# A nanobody against an ABM domain-containing protein

The surface we are looking at belongs to an ABM domain-containing protein, and it pairs a helix bearing greasy and positively charged side chains with a strand whose backbone is open to hydrogen bonding. A nanobody covers both. Every structure and outcome here is a computational prediction, untested by experiment.

Here is the target: MIKVIIERRIMPGLEEEFEQAAREAMRVSLGVRGFVGGETLVELGHTDRRLMITKWRDLRAWKEWHASEARADAMQRILPLLTEDETIRVYEPGY

And here is the starting binder: EVQLLESGGGEVQPGGSLRLSCAASGFTLSLHINSWYRQAPGKQREWVSTIEPDGTTEYAESVKGRFTISRDNAKNTLYLQMSSLRAEDTAVYYCATALNGGGLGSNDFEVYWGQGTLVTVKP

Predicted starting complex, target first:
Amino acid sequence: MIKVIIERRIMPGLEEEFEQAAREAMRVSLGVRGFVGGETLVELGHTDRRLMITKWRDLRAWKEWHASEARADAMQRILPLLTEDETIRVYEPGY
Amino acid sequence: EVQLLESGGGEVQPGGSLRLSCAASGFTLSLHINSWYRQAPGKQREWVSTIEPDGTTEYAESVKGRFTISRDNAKNTLYLQMSSLRAEDTAVYYCATALNGGGLGSNDFEVYWGQGTLVTVKP
């Protein structure tokens, strides 16, 4: 099992629109082969700073989703709401 | 052990009705987000409906007004009442529950799936 951590910065005032788009994208990703679970977080005191932790069975499942047309379509609604490119980092179990 | 078991699928004529059941064991269903998904042949699994612990419900646009999600907390069972069925509703239907994943955050989750039940709407 691996974790993929995604950091996003939302344009001020667009938090509700982002949350709607993110909820829709999460519903798509829940149905994806090898998706296990996730967690969404807001940084205290910074409602524009969002962290998403996603859990995948293996790296192949993440790579297939990341390159998929379904993800590209879901991201079309999210990308215009961000102030900068999202940061994605992939992790395996460790100390 | 967490288990979800769907039942109630079958063949039905267009315009007909079916009620799907998802019996949950190993956890309390009403404390978690519960959803129905469906997968038609050759397509990706798609979201159908969700019920939250507080009873709030949401539906995919394609099923609004035709499908109703509910649960019976005493029986630990999730339901999907399907009405006005159409050929495009033909799919394997799955129940899914988001449970806590054991991480440090109280709101993290892992998704658990049933085996699915087939619904066929015939011409």
């Amino acid at each position: 099992m691996i974790k993929v951590i995604i950091e996003r910065r939302i344009m001020p005032g667009l938090e509700e629109e982002f949350e709607q788009a993110a909820r829709e994208a999460m519903r798509v990703s829940l149905g994806v082969r090898g998706f296990v679970g996730g967690e969404t977080l807001v940084e205290l005191g910074h409602t524009d700073r969002r962290l998403m932790i996603t859990k995948w069975r293996d790296l192949r499942a993440w790579k297939e989703w990341h390159a998929s047309e379904a993800r590209a379509d879901a991201m079309q609604r999210i990308l215009p709401l961000l102030t900068e490119d999202e940061t994605i980092r992939v992790y395996e179990p460790g100390y | 052990e967490v288990q979800l078991l769907e039942s109630g699928g079958g063949e039905v004529q267009p315009g007909g009705s079916l009620r799907l059941s998802c019996a949950a064991s190993g956890f309390t269903l009403s404390l978690h987000i519960n959803s129905w998904y469906r997968q038609a042949p050759g397509k990706q699994r798609e979201w159908v409906s969700t019920i939250e612990p507080d009873g709030t419900t949401e539906y995919a646009e394609s099923v609004k007004g035709r499908f109703t999600i509910s649960r019976d907390n005493a029986k630990n069972t999730l339901y999907l009442q399907m009405s006005s069925l159409r050929a495009e509703d033909t799919a394997v239907y799955y129940c899914a529950t988001a449970l806590n994943g054991g991480g440090l955050g109280s709101n993290d989750f892992e998704v658990y799936w049933g085996q699915g039940t087939l619904v066929t709407v015939k011409p």

Numbering runs sequentially along each chain, without an antibody scheme. The binder's CDR3 loop lies along the target strand from Val36 to Thr40, while its framework meets the target helix at Arg27, Leu30 and Gly31. Each variant makes one substitution in the baseline, the best design so far.

## CDR3 along the strand

We begin by changing binder Asn107, which hydrogen-bonds to the backbone of target Thr40, to Thr. The complex is predicted to be tighter, and this becomes the baseline. Thr107 hydrogen-bonds to target Glu39, so a compact hydroxyl-bearing side chain may suit this polar spot.

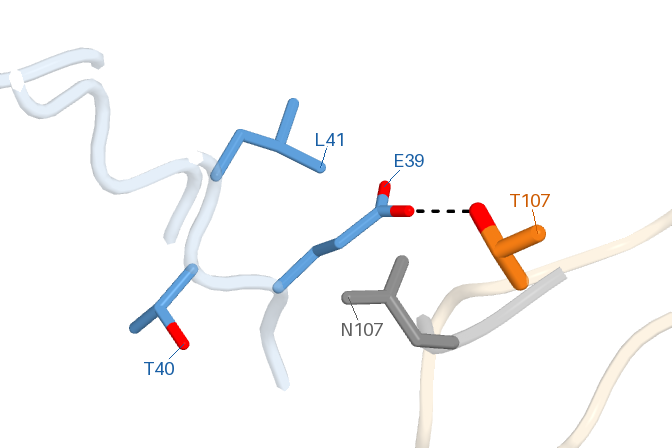
Asn107 to Thr, with the old side chain gray, the new one orange, and target Glu39, Thr40 and Leu41 blue. Here and below, any dashes link polar atoms that lie close in one sampled model; the text counts only contacts that most of the models share.

Now take Thr107 to Val, replacing the hydroxyl that meets target Glu39 with a methyl. The modelled binder holds less firmly, and its placement is uncertain. Since the two residues have nearly the same shape, the hydroxyl probably matters.

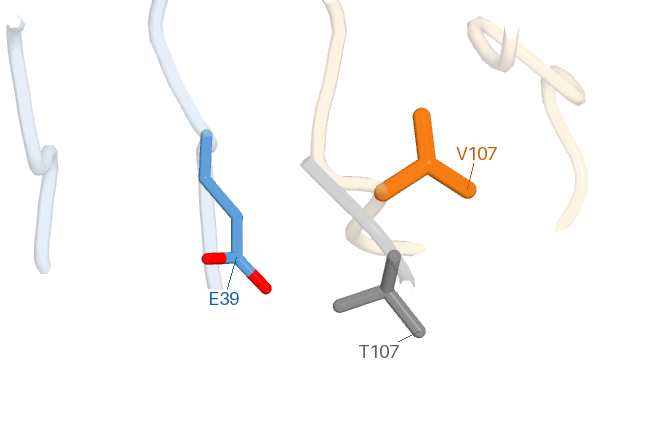
Thr107 to Val, beside target Glu39.

Binder Val111 rests against target Leu30 and Phe35 and pairs backbones with Val36. The Val111 to Tyr variant is expected to bind far worse. It has no dependable arrangement to inspect, but the ring may be too large for this site.

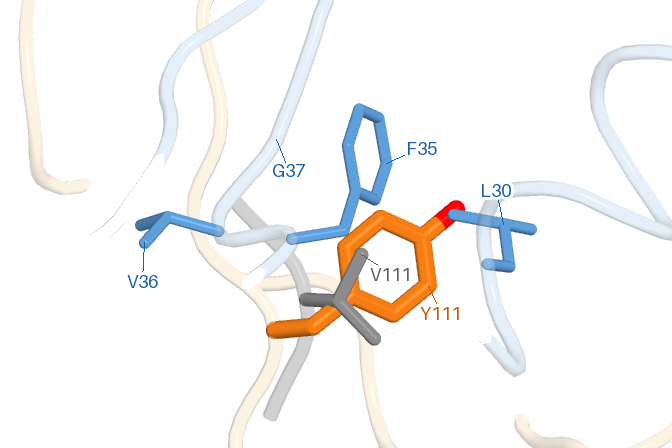
Val111 to Tyr, with target Leu30, Phe35, Val36 and Gly37.

Thr107 to Ile puts a branched hydrocarbon where the hydrogen bond to target Glu39 sits. The predicted complex is looser than the baseline. Its geometry is unresolved, though Ile, like Val, cannot offer a side-chain hydrogen bond.

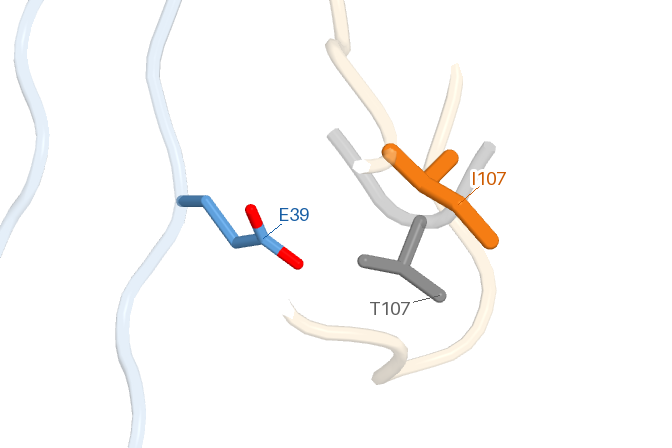
Thr107 to Ile, laid onto the earlier design's pose, near target Glu39.

## Around target Leu30 and Lys55

Next comes Ala98 to Gln, at a CDR3 position with no consistent target contact. The binder is predicted to hold far more firmly, and we carry Gln98 forward alongside Thr107. Gln98 reaches target Leu30, and binder Tyr37 also settles back against that leucine. The longer side chain plausibly fills a gap beside the helix.

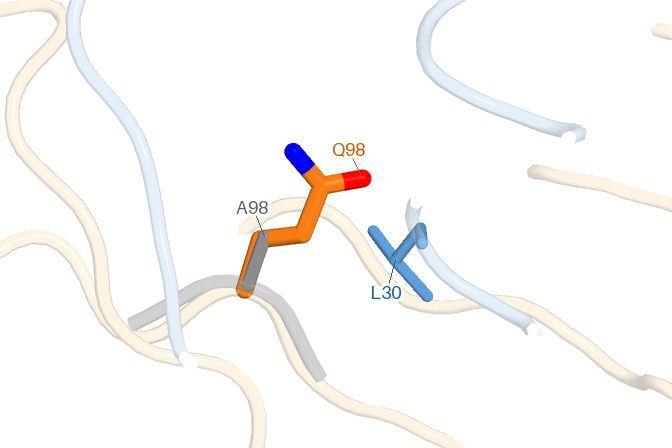
Ala98 to Gln, beside target Leu30.

Binder Val111 now touches target Leu30, Phe35 and Val36. The Val111 to Glu variant is computed to bind far worse. No reliable pose emerges; putting a charge among those nonpolar residues is presumably costly.

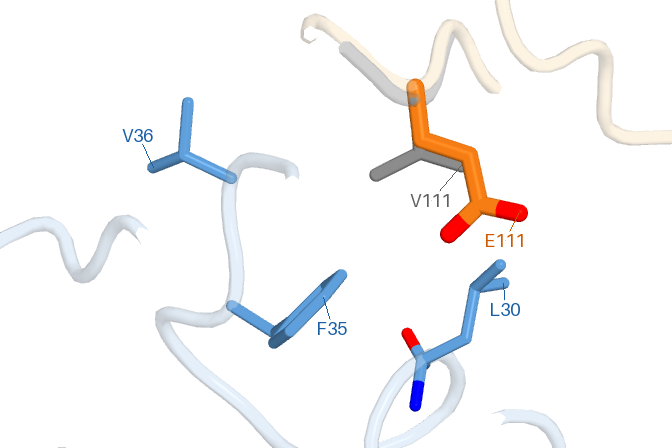
Val111 to Glu, laid onto the earlier design's pose, with target Leu30, Phe35 and Val36.

Gly101 to Leu adds a side chain where CDR3 has no regular contact with the target. The modelled complex is tighter, so Leu101 joins the baseline. It only grazes target Lys55, which is too little to explain the gain.

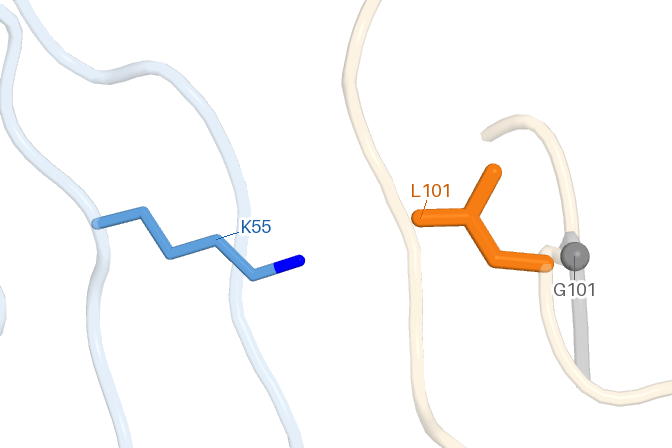
Gly101 to Leu, near target Lys55.

## CDR2 and CDR1

In CDR2, binder Glu58 forms a salt bridge with target Arg27. With Glu58 to Ser, the predicted hold is about as firm, and the baseline keeps Glu. Ser58 hydrogen-bonds to the same arginine, which may make up for the missing charge pair.

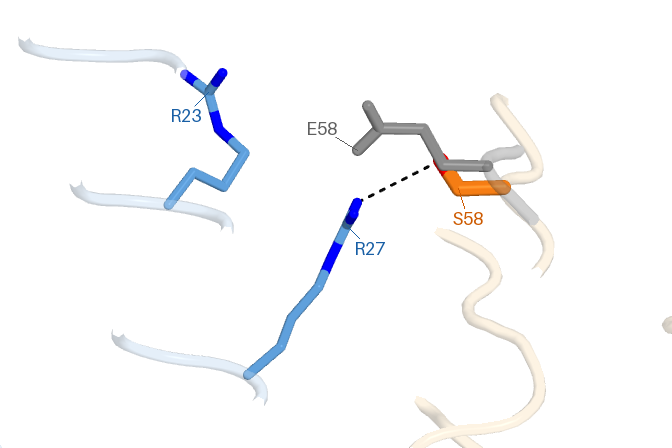
Glu58 to Ser, with target Arg23 and Arg27.

Over in CDR1, we change Leu29, which has no lasting contact with the target, to Phe. This variant is expected to bind about equally, so Leu stays. The ring finds no steady partner either, consistent with a position outside the interface.

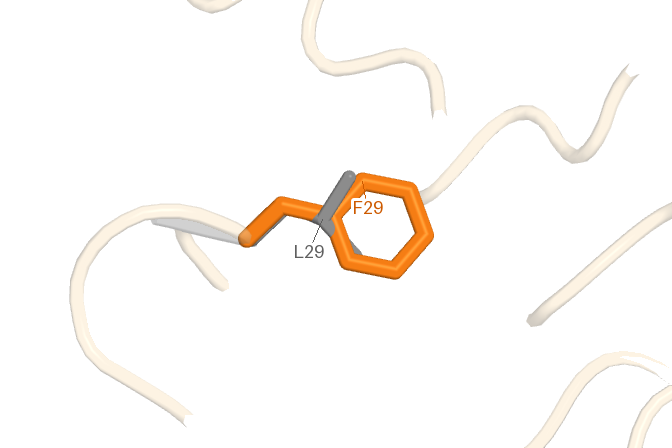
Leu29 to Phe, with no target residue near enough to draw.

Glu58 to Asp shortens the acid that pairs with target Arg27. The computed complex is about as tight as the baseline, which stands. The salt bridge survives, although binder Phe109 loses touch with target Met26. Arginine's flexibility may let it accommodate several polar partners.

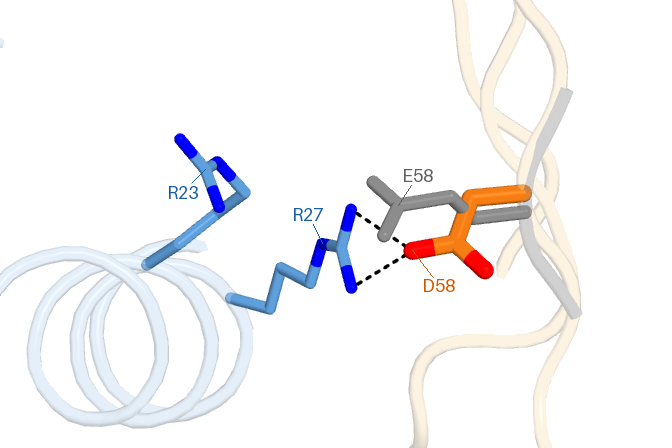
Glu58 to Asp, with target Arg23 and Arg27.

## CDR3 between strand and helix

Binder Asp108 has mixed surroundings: it makes a salt bridge with target Lys55 but lies against the like-charged Glu39. With Asp108 to Ser, the modelled grip is about the same, and we keep Asp. Ser108 still touches Glu39, and binder Glu110 now lies against Lys55. Losing an attraction and a repulsion together may roughly cancel out.

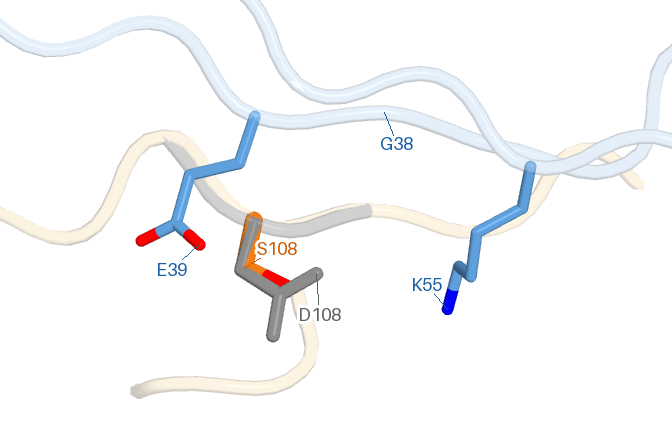
Asp108 to Ser, with target Gly38, Glu39 and Lys55.

Binder Phe109 nestles among target Met26, Leu30, Phe35, Gly37 and Gly38, and pairs backbones with Gly38. The Phe109 to Tyr variant is predicted to bind worse. All those contacts persist, so they don't explain the loss. Perhaps the added hydroxyl is poorly accommodated in a largely nonpolar pocket.

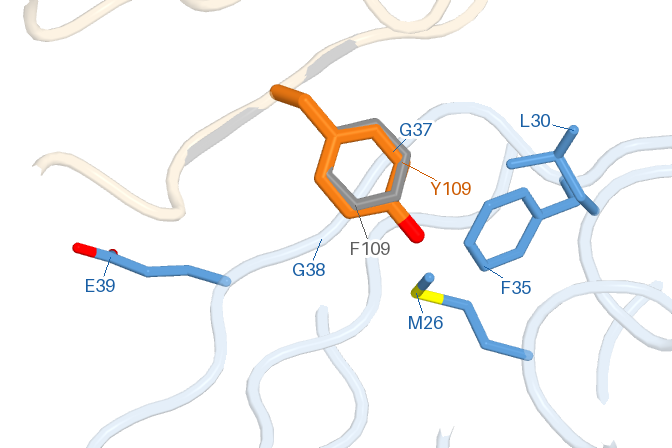
Phe109 to Tyr, among target Met26, Leu30, Phe35, Gly37 and Gly38.

In the current baseline, binder Thr107 hydrogen-bonds to the backbone of target Thr40. Change Thr107 to His, and the predicted complex is far looser. Yet His107 both touches Thr40 and hydrogen-bonds to it. Apparently a hydrogen bond alone is insufficient, and the size or geometry of the side chain counts too.

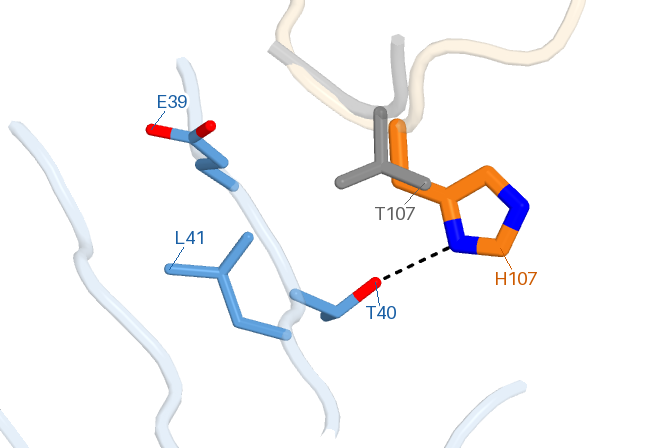
Thr107 to His, with target Glu39, Thr40 and Leu41.

Phe109 to His places a smaller, more polar ring in the pocket between the target's helix and strand. The binder is expected to hold far less firmly. His109 stays on target Gly37 and Gly38, even adding a hydrogen bond to the Gly38 backbone, but loses Met26, Leu30 and Phe35. Binder Val111 also loses its packing against target Val36. The extra bond seems a poor trade for that hydrophobic contact.

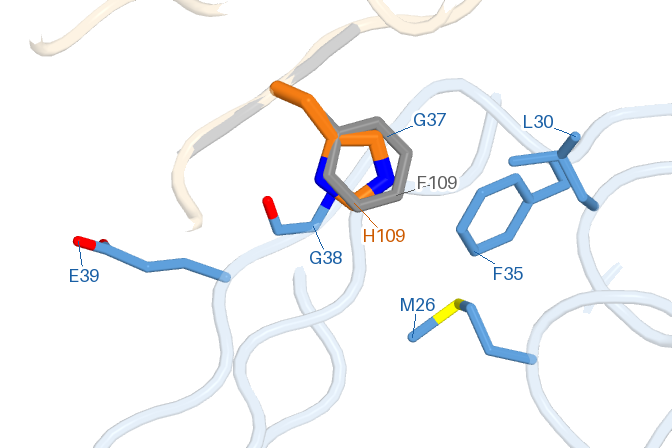
Phe109 to His, among target Met26, Leu30, Phe35, Gly37 and Gly38.

We return to binder Leu101, which just brushes target Lys55. The Leu101 to Gln variant binds about equally in the prediction, and Leu remains. Gln101 has no persistent target contact. Since both residues do about as well, the advantage over glycine may come from a less flexible loop.

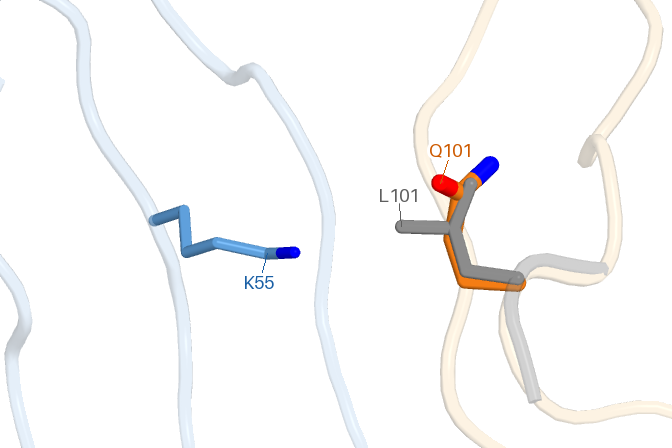
Leu101 to Gln, near target Lys55.

Asp108 to Pro replaces the acid beside target Glu39 and Lys55 with a rigid ring. The computed complex is far less tight. Pro108 touches Glu39, but the salt bridge goes, as does the bond from binder Thr107 to the target's Thr40 backbone. Serine gives up that salt bridge with little effect, so proline's constraint on the backbone is the likelier cause.

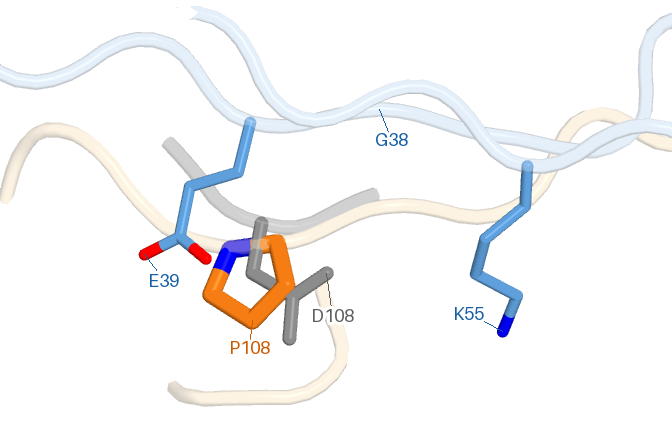
Asp108 to Pro, with target Gly38, Glu39 and Lys55.

Thr107 to Lys exchanges the partner of the target's Thr40 backbone for a long, positive side chain. The predicted hold is far weaker. Lys107 only skims target Gly38, Glu39 and Thr40, with no hydrogen bond or salt bridge. It is probably too long to use this spot, even with an opposite charge nearby.

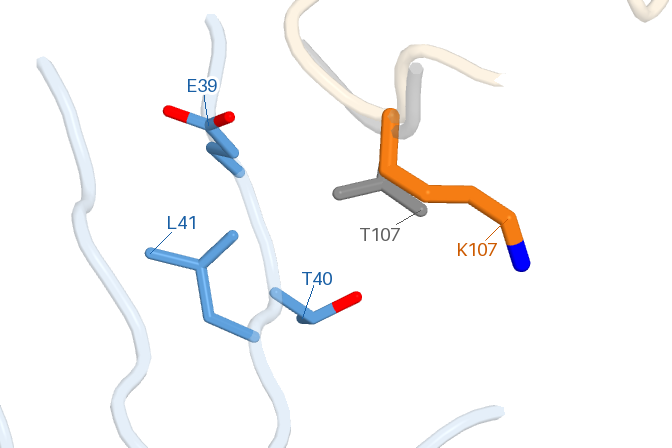
Thr107 to Lys, with target Glu39, Thr40 and Leu41.

## The helix face

Binder Gln98 leans on target Leu30. The Gln98 to Trp variant is expected to bind worse. Trp98 reaches target Met26 and Arg27 as well as Leu30, so wider contact does not guarantee a better fit. Its rigid bulk may sit awkwardly where glutamine can adapt.

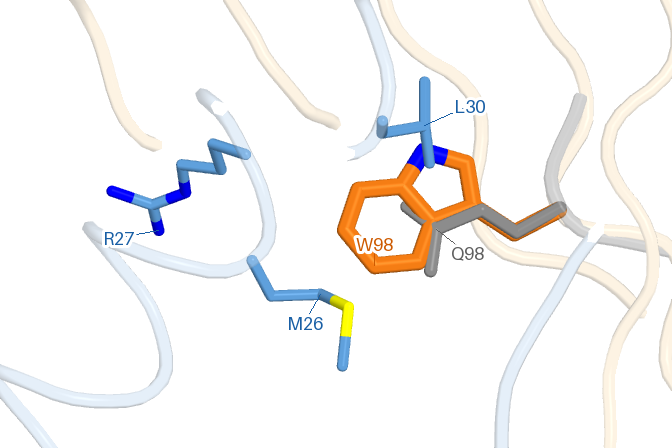
Gln98 to Trp, with target Met26, Arg27 and Leu30.

Val111 to Phe enlarges the hydrophobic side chain against target Leu30, Phe35 and Val36. The modelled complex is far looser than the baseline. Phe111 keeps Leu30, Phe35 and the backbone bond, but no longer packs against Val36. Elsewhere, binder Thr107 gains packing with target Thr40, while binder Tyr37 and Gln98 lose target Leu30, and binder Phe109 loses target Met26. The ring seems to wedge its neighbors off the helix, which could also account for the tyrosine result.

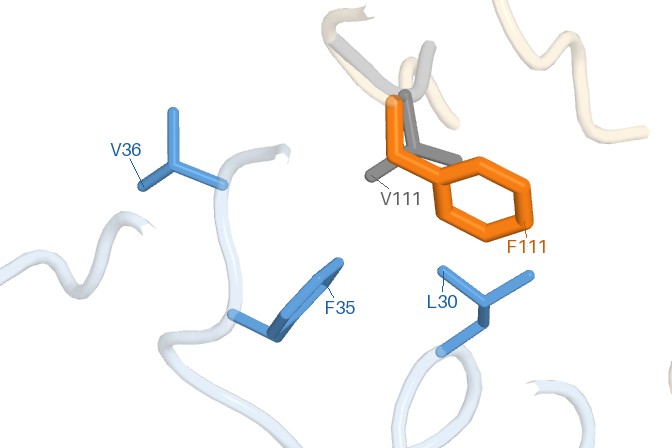
Val111 to Phe, with target Leu30, Phe35 and Val36.

## The whole interface

The best design in the series combines Asn107 to Thr, Ala98 to Gln and Gly101 to Leu. It is predicted to bind far better than the start, and its interface is modelled with confidence.

Here is its sequence: EVQLLESGGGEVQPGGSLRLSCAASGFTLSLHINSWYRQAPGKQREWVSTIEPDGTTEYAESVKGRFTISRDNAKNTLYLQMSSLRAEDTAVYYCATQLNLGGLGSTDFEVYWGQGTLVTVKP

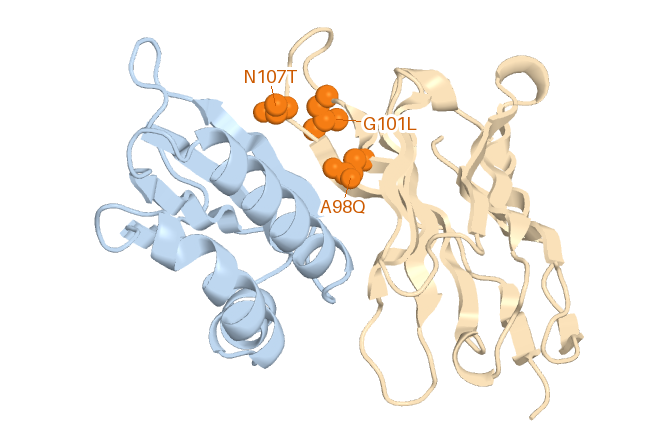
The final complex, with the target pale blue, the binder pale orange, and binder Gln98, Leu101 and Thr107 as orange spheres.

So what does this target want? The predictions favor a CDR3 that pairs its backbone with target Val36 and Gly38 while fitting closely around target Leu30. On the binder, that means a nonpolar aromatic ring at 109, a small hydrophobic residue such as valine at 111, and a medium-length, flexible side chain such as glutamine at 98. At 107 they favor a compact hydrogen-bonding residue, with threonine the best of those tried. Framework residues Tyr37, Trp47 and Trp113 cover the target helix, though no variant tests them.

There is more freedom elsewhere in the binder: Glu, Asp or Ser serves at 58, Asp or Ser at 108, and Leu or Gln at 101. The predictions steer us away from polar rings at 109, aromatic bulk or negative charge at 111, purely hydrophobic or large side chains at 107, alanine or tryptophan at 98, glycine at 101, and proline at 108.